Reshaping an antibody Fv against a tail assembly chaperone

Target, a tail assembly chaperone or one domain of it: MTSDEDLEYTLESTTRTFTVVLHNAPATKRPYATMAMLPTRAIITECTGGRSPDVNLHGFLILNGKPTKRTTDERFGDVLNPSERMNHAPDWVRDLVADVLAKADGDE

Starting antibody Fv: VH: EVKLDETGGGLVQPGRPMKLSCVASGFTLPILVANWVRQSPEKGLEWVAQIFDNGDEIETYYSDSVKGRFTISRDDSKSSVYLQMNNLRAEDMGIYYCTSDYGRFQYWGQGTLVTVSA VL: DVVMTQTPLSLPVSLGDQASISCRSSQSLVNSRYGPFFHWYLQKPGQSPKLLIYKVSNRASGVPDRFSGSGSGTDFTLKISRVEAEDLGVYFCSQIHGDTITFGGGTKLEIK

The site spans target loop residues H23 to A27, K29 to M35 and N64 to R70, plus strand residues A36, L38 and L61 to L63. It mixes hydrophobic side chains with lysines and arginines. Numbering is sequential along each chain; antibody residues carry VH or VL, and all others are the target's. Every structure and binding change here is computed, not measured. Each round is compared with the reference, the best design so far.

Round 1. What happens with VL R33N in CDR-L1 and VL Y54Q in the framework? Prediction: The modelled interaction gets stronger. VL 33 gives up its packing on N24 and its hydrogen bond to the A25 backbone, while VL Q54 still lies against A33. Elsewhere, VL K55 gains a bond to the Y32 backbone, VH Q50 reaches L63 and VH D101 packs on T34. These gains may outweigh the loss. Both substitutions enter the reference.

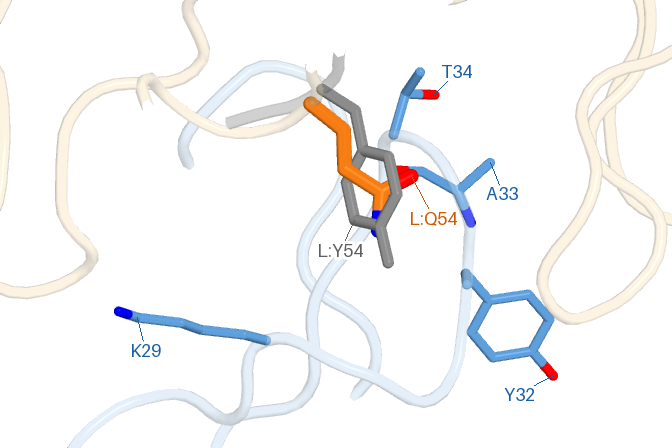
VL Y54Q beside target K29, Y32, A33 and T34, with the old side chain gray, the new one orange and target residues blue. In every panel, a dashed line is a polar contact in that particular model; only those that persist from model to model count as bonds in the text.

Round 2. How do VH G55A in CDR-H2 and VL K55H and N58D in CDR-L2 fare? Prediction: They strengthen the modelled interaction. VH A55 adds a methyl group against K69, and VL D58 forms a salt bridge with R30. VL H55 keeps only M35 among the lysine's backbone partners but rests on K29 and T34. Less positive charge near K29 and R30 plausibly helps, even as VH L32 loses Y32 and L61. All three carry forward.

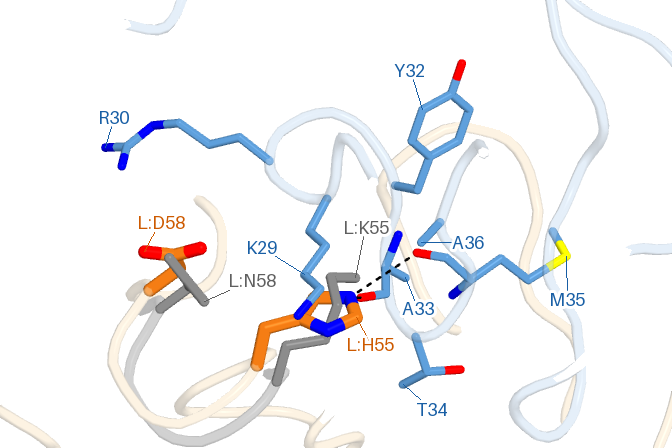
VL K55H and N58D near target K29, R30, T34 and M35.

Round 3. What follows from VH L32W in CDR-H1, VH F52S in CDR-H2 and VL D58A? Prediction: The modelled interaction gets much weaker, and no reliable pose emerges. In the reference, VH L32 meets M35 and R70, VH F52 covers L63, T68 and R70, and VL D58 pairs with R30. Crowding by tryptophan, loss of the phenyl ring and loss of the charge could each contribute.

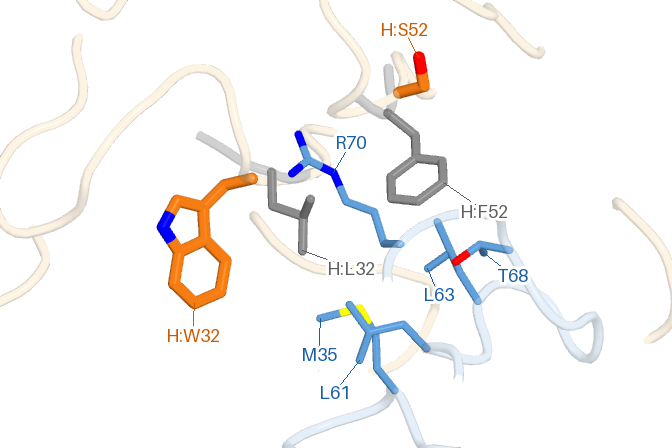
VH L32W and F52S, overlaid on the reference pose, with target M35, L61, L63 and R70.

Round 4. What about VH V33A in CDR-H1 with the reversions VL Q54Y and H55K? Prediction: A much weaker modelled interaction results. VH A33 still touches L63, VL Y54 lacks the glutamine's bond to the Y32 backbone, and framework VL L51 leaves A33. Yet VL K55 adds a bond to the K29 backbone and VL D58 pairs with K29, so the contacts explain the size of the drop poorly.

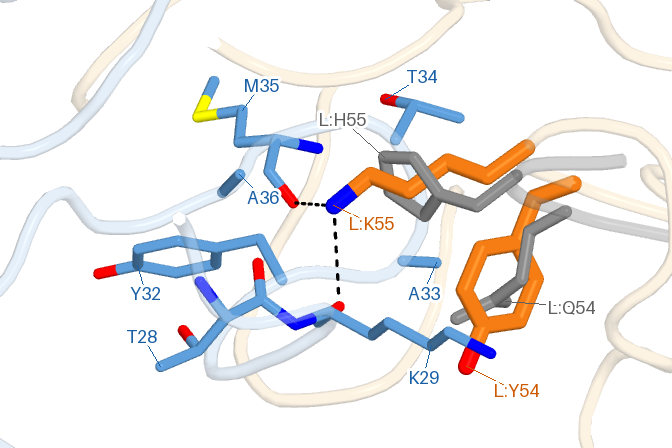
VL H55K and Q54Y along target K29, Y32, A33 and M35.

Round 5. What do VH D53E in CDR-H2, VH D101Y in CDR-H3 and VL Y34R in CDR-L1 do? Prediction: The modelled interaction weakens sharply, leaving the placement uncertain. VH D53 normally bridges to R70, VH D101 hydrogen-bonds to T34, and VL Y34 lies on L38, I62 and P67. The short acids may fit closely, and arginine seems ill suited to that hydrophobic patch.

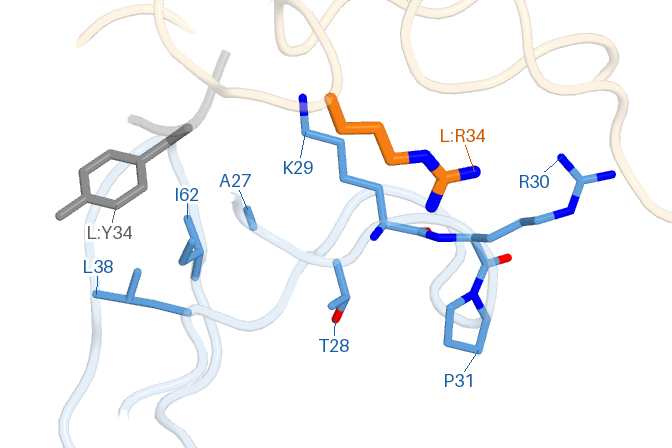
VL Y34R, superposed on the reference pose, near target A27, K29, L38 and I62.

Round 6. Where does VL Y34E lead when paired with VL D99A in CDR-L3? Prediction: The modelled interaction gets weaker. Glutamate only grazes A27, abandoning the tyrosine's packing on L38, I62 and P67 and its backbone bond with K29. VL A99 cannot keep the salt bridge to K66. Either loss could account for the decline.

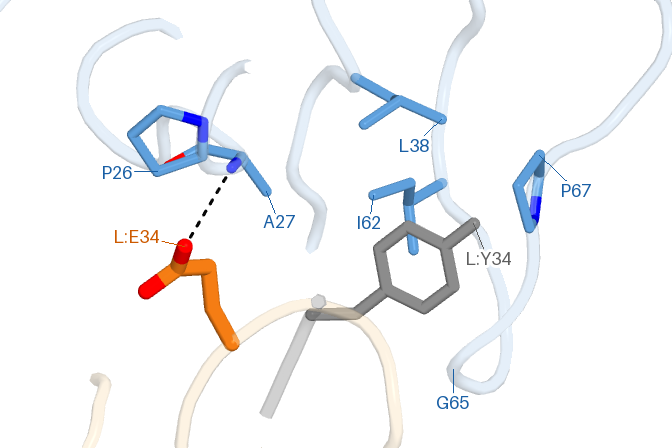
VL Y34E with target A27, L38, I62 and P67.

Round 7. How does the Fv respond to VH L32F plus VH G103D in CDR-H3? Prediction: Its modelled interaction is far weaker, with no dependable pose. Phenylalanine puts a rigid ring where leucine fits against M35 and R70. VH G103 skirts P31, Y32 and A33, and adding a charged side chain may cost the loop room or flexibility.

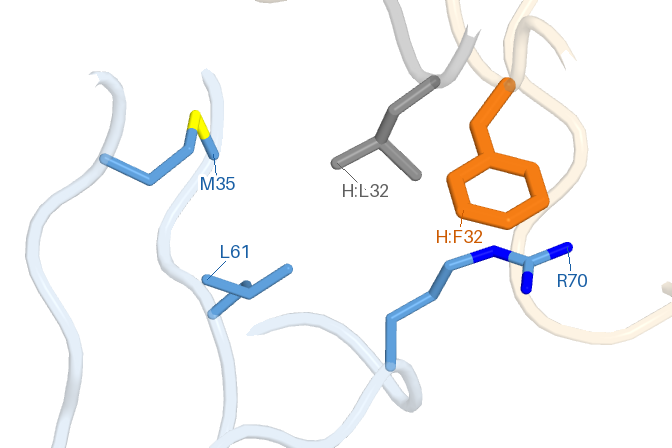
VH L32F beside target M35, L61 and R70.

Round 8. What comes of VL N33S and P36Y in CDR-L1 together with VL D58E? Prediction: The modelled interaction stays about level, and the reference stands. VL S33 brushes A27, and VL Y36 is as marginal at K29 as the proline. VL E58 drops the R30 salt bridge, while VH D101 gains a bond to the M35 backbone. That bridge therefore looks dispensable here.

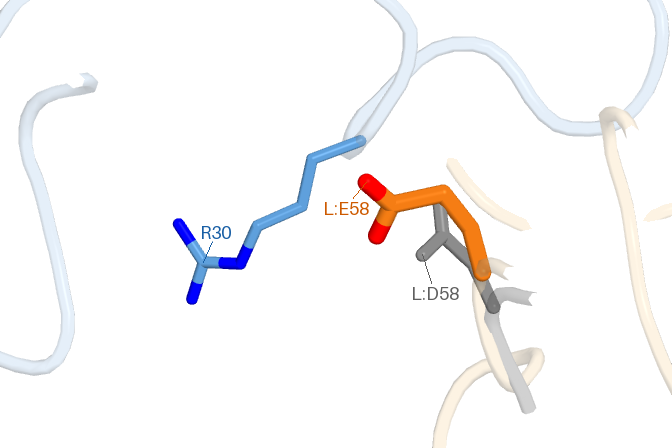
VL D58E and target R30.

Round 9. What is the effect of VH A55L and VL Y34D? Prediction: They weaken the modelled interaction greatly, and the complex cannot be placed with confidence. Leucine may be too large where alanine meets K69. Aspartate offers little to cover L38, I62 and P67, fitting the earlier results with charged residues at VL 34.

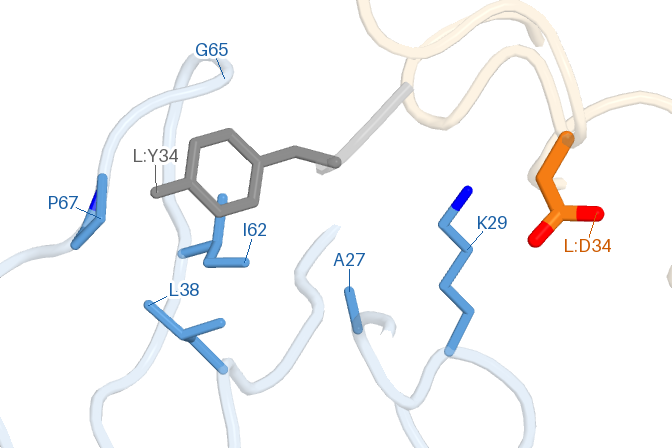
VL Y34D, laid over the reference pose, with target K29, L38, I62 and P67.

Round 10. Suppose VH V33A and VL H55K accompany VL F37L in CDR-L1? Prediction: The modelled interaction is much weaker and the pose unresolved. The substitutions trim the valine on L63, return a positive charge beside K29 and remove the ring on A36, I62 and G65. The first two also appear in round 4, casting suspicion on that pair without separating them.

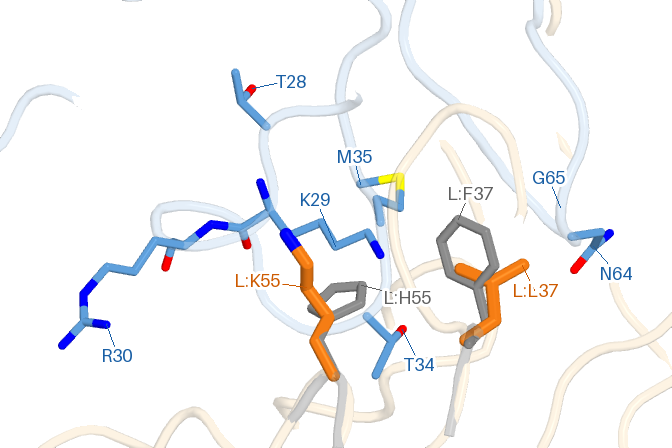
VL H55K and F37L, overlaid on the reference pose, near target K29, T34, M35 and G65.

Round 11. How do VH N54S in CDR-H2 and VL G35K in CDR-L1 play out? Prediction: The modelled interaction becomes far weaker, without a trustworthy pose. VH N54 lies against K69 and bonds to its backbone, which a shorter serine may not manage. VL G35 sits at the edge of K29, so lysine there could bring both crowding and repulsion.

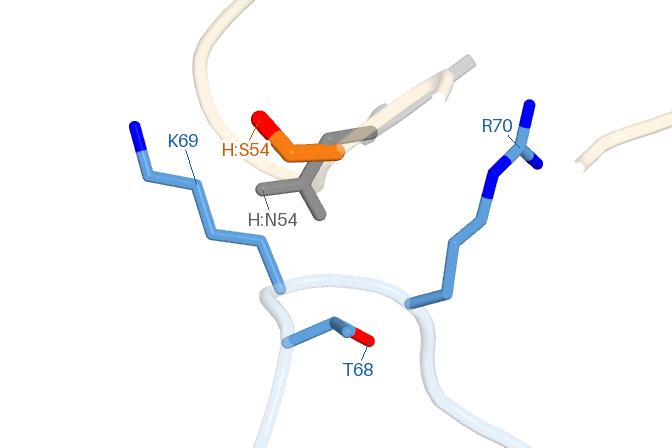
VH N54S, superposed on the reference pose, by target T68, K69 and R70.

Round 12. What results from VH L32S, VH F52L and VL F37W? Prediction: The modelled interaction weakens steeply, and no clear arrangement is found. The VH substitutions shrink the nonpolar surface facing M35, L63, T68 and R70, while tryptophan enlarges the ring at A36, I62 and G65. Side-chain size may matter on both chains.

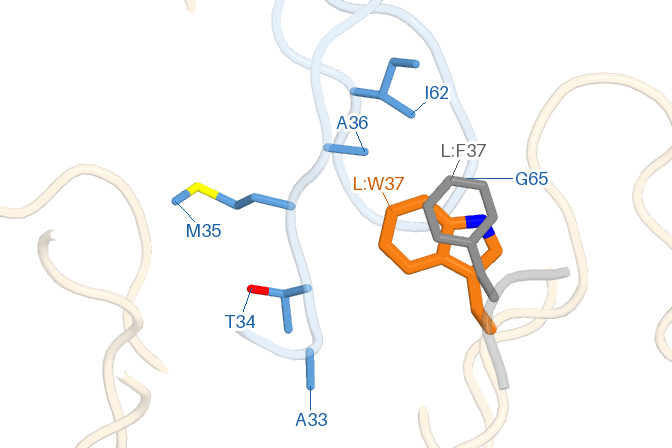
VL F37W among target M35, A36, I62 and G65.

Round 13. What changes with VH G103K, VL Q54Y and, in CDR-L3, VL I96S? Prediction: A weaker modelled interaction follows. VH K103 only skims P31 to A33, VL Y54 again forfeits the Y32 backbone bond, and VL S96 loses isoleucine's packing on N64. New links from VH D56 to K69 and from the VL G98 backbone to N64 apparently do not compensate.

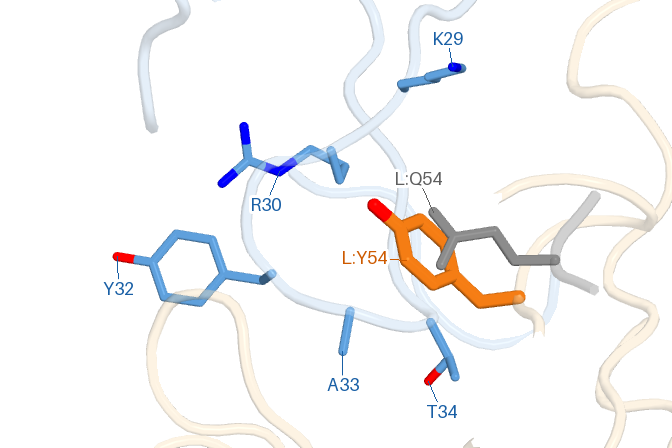
VL Q54Y next to target Y32, A33 and T34.

Round 14. What happens when VL N33R joins VL I96N and H97G in CDR-L3? Prediction: The modelled interaction grows stronger. The restored arginine bonds to the H23 and A25 backbones, pairs its own backbone with A27 and lies on L38. VL N96 trades packing on N64 for a bond to the T34 backbone, and VL G97 sits lightly by N64 and G65. VH Q106 also bonds to T34. These polar contacts probably outweigh VL F37 leaving A36 and I62. This becomes the reference.

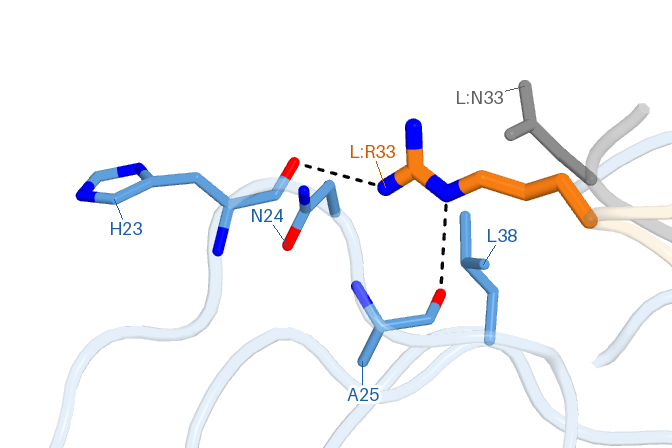
VL N33R with target H23, N24, A25 and L38.

Round 15. How do VH L32V, VH E57Q in CDR-H2 and VL R33H compare? Prediction: The modelled interaction is essentially unchanged, so they are not kept. Valine holds R70 but not L61, VH 57 loses a faint contact with K69, and histidine retains only the backbone pairing with A27. In possible compensation, VL F37 regains A36 and I62, and VL H55 bonds to the A33 backbone.

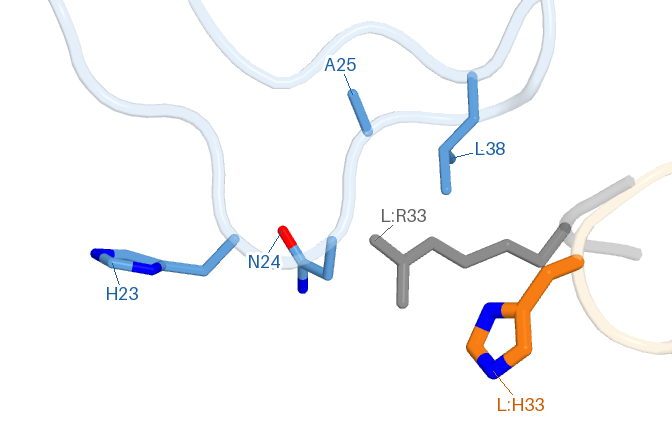
VL R33H facing target H23, N24, A25 and L38.

Round 16. What does VH G103D do alongside VL R33M? Prediction: The pair makes the modelled interaction much weaker, and the pose shifts. VH 103 loses the backbone bond to A33 that glycine makes in this reference, and methionine merely brushes P26 and A27. VH Y102 settles on M35, L61 and I62, but VH D101 and Q106 lose their bonds to T34. The new packing seems a poor exchange.

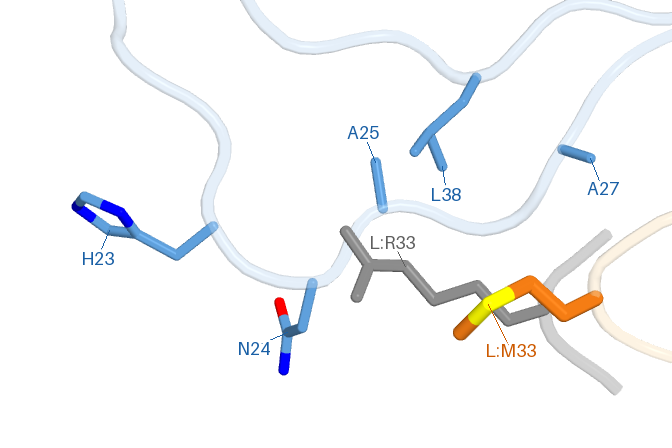
VL R33M near target H23, A25, A27 and L38.

Round 17. What about VH D53N and G103N with VL G98P in CDR-L3? Prediction: The modelled interaction is far weaker, and its geometry is in doubt. VH N53 lacks the charge for the R70 salt bridge. Replacing the glycines restricts both CDR3 loops, possibly disturbing the VH backbone bond to A33 and the VL approach to N64 and G65.

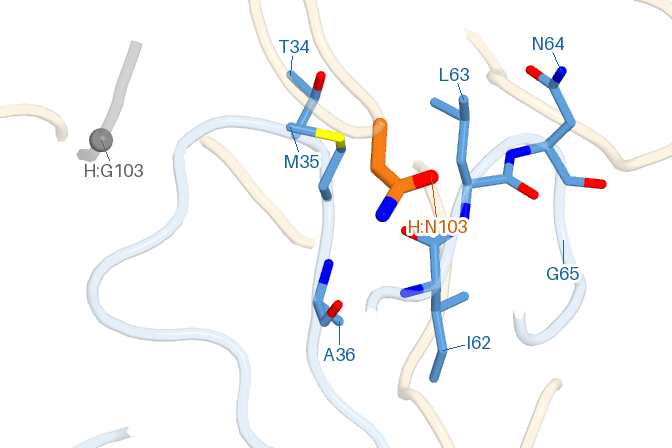
VH G103N, laid over the reference pose, near target T34, M35, L63 and N64.

Round 18. How do VH Q50N in CDR-H2, VH D101M and VL R33Y fare? Prediction: The modelled interaction gets much weaker, with no convincing pose. Asparagine may fall short of N64, glutamine's hydrogen-bond partner. Methionine cannot reproduce aspartate's side-chain bonding to T34, and tyrosine is unlikely to match arginine at the H23 and A25 backbones.

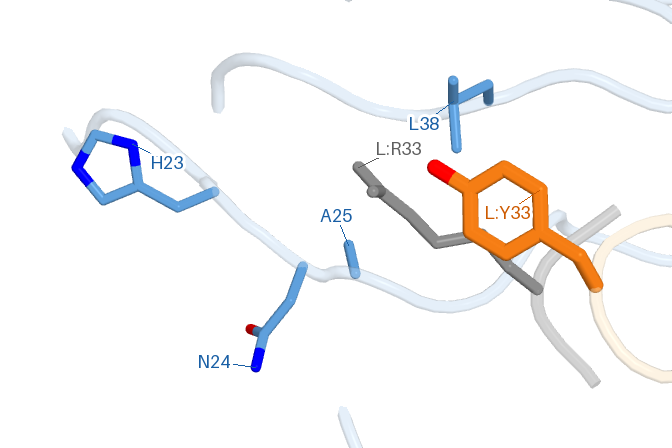
VL R33Y, with target H23, N24, A25 and L38 drawn.

The best design comes from round 14. It carries VH G55A and VL Y54Q, K55H, N58D, I96N and H97G, with VL R33 back in place. Its modelled interaction is far stronger than the starting one, and confidence in the interface is moderate.

Final Fv: VH: EVKLDETGGGLVQPGRPMKLSCVASGFTLPILVANWVRQSPEKGLEWVAQIFDNADEIETYYSDSVKGRFTISRDDSKSSVYLQMNNLRAEDMGIYYCTSDYGRFQYWGQGTLVTVSA VL: DVVMTQTPLSLPVSLGDQASISCRSSQSLVNSRYGPFFHWYLQKPGQSPKLLIQHVSDRASGVPDRFSGSGSGTDFTLKISRVEAEDLGVYFCSQNGGDTITFGGGTKLEIK

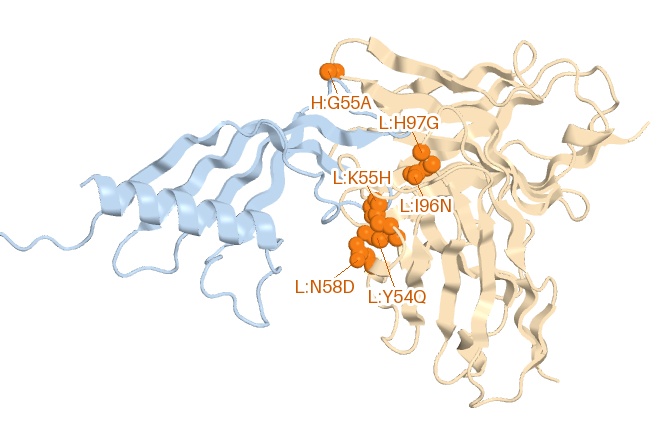
The final complex, with the target pale blue, the Fv pale orange and side chains that differ from the start as orange spheres.

What does this target want from a binder? Every round changes several residues, so preferences at single positions are inferences. The predictions favor compact polar side chains along target P31 to M35: VH D101, VH Q106 and VL N96 around T34, with VL Q54 and H55 bonding to the backbone and glycine at VH 103. At the N64 to R70 loop, they favor VH Q50 for N64, VH N54 and a small VH A55 for K69, and an acidic VH D53 for R70.

For packing, they favor a medium aliphatic residue at VH 32, valine at VH 33, phenylalanine at VH 52 and VL 37, and tyrosine at VL 34 over L38, I62 and P67. VL R33 bonds well to the H23 to A27 loop, though a design with histidine there does about as well. The R30 salt bridge appears optional and is not among the final contacts.

The changes to avoid, judging from the weaker predictions, are a charge at VL 34, a side chain at VH 103, an aromatic or serine at VH 32, replacement of VH D53 or D101, and a return to VL Y54 or K55.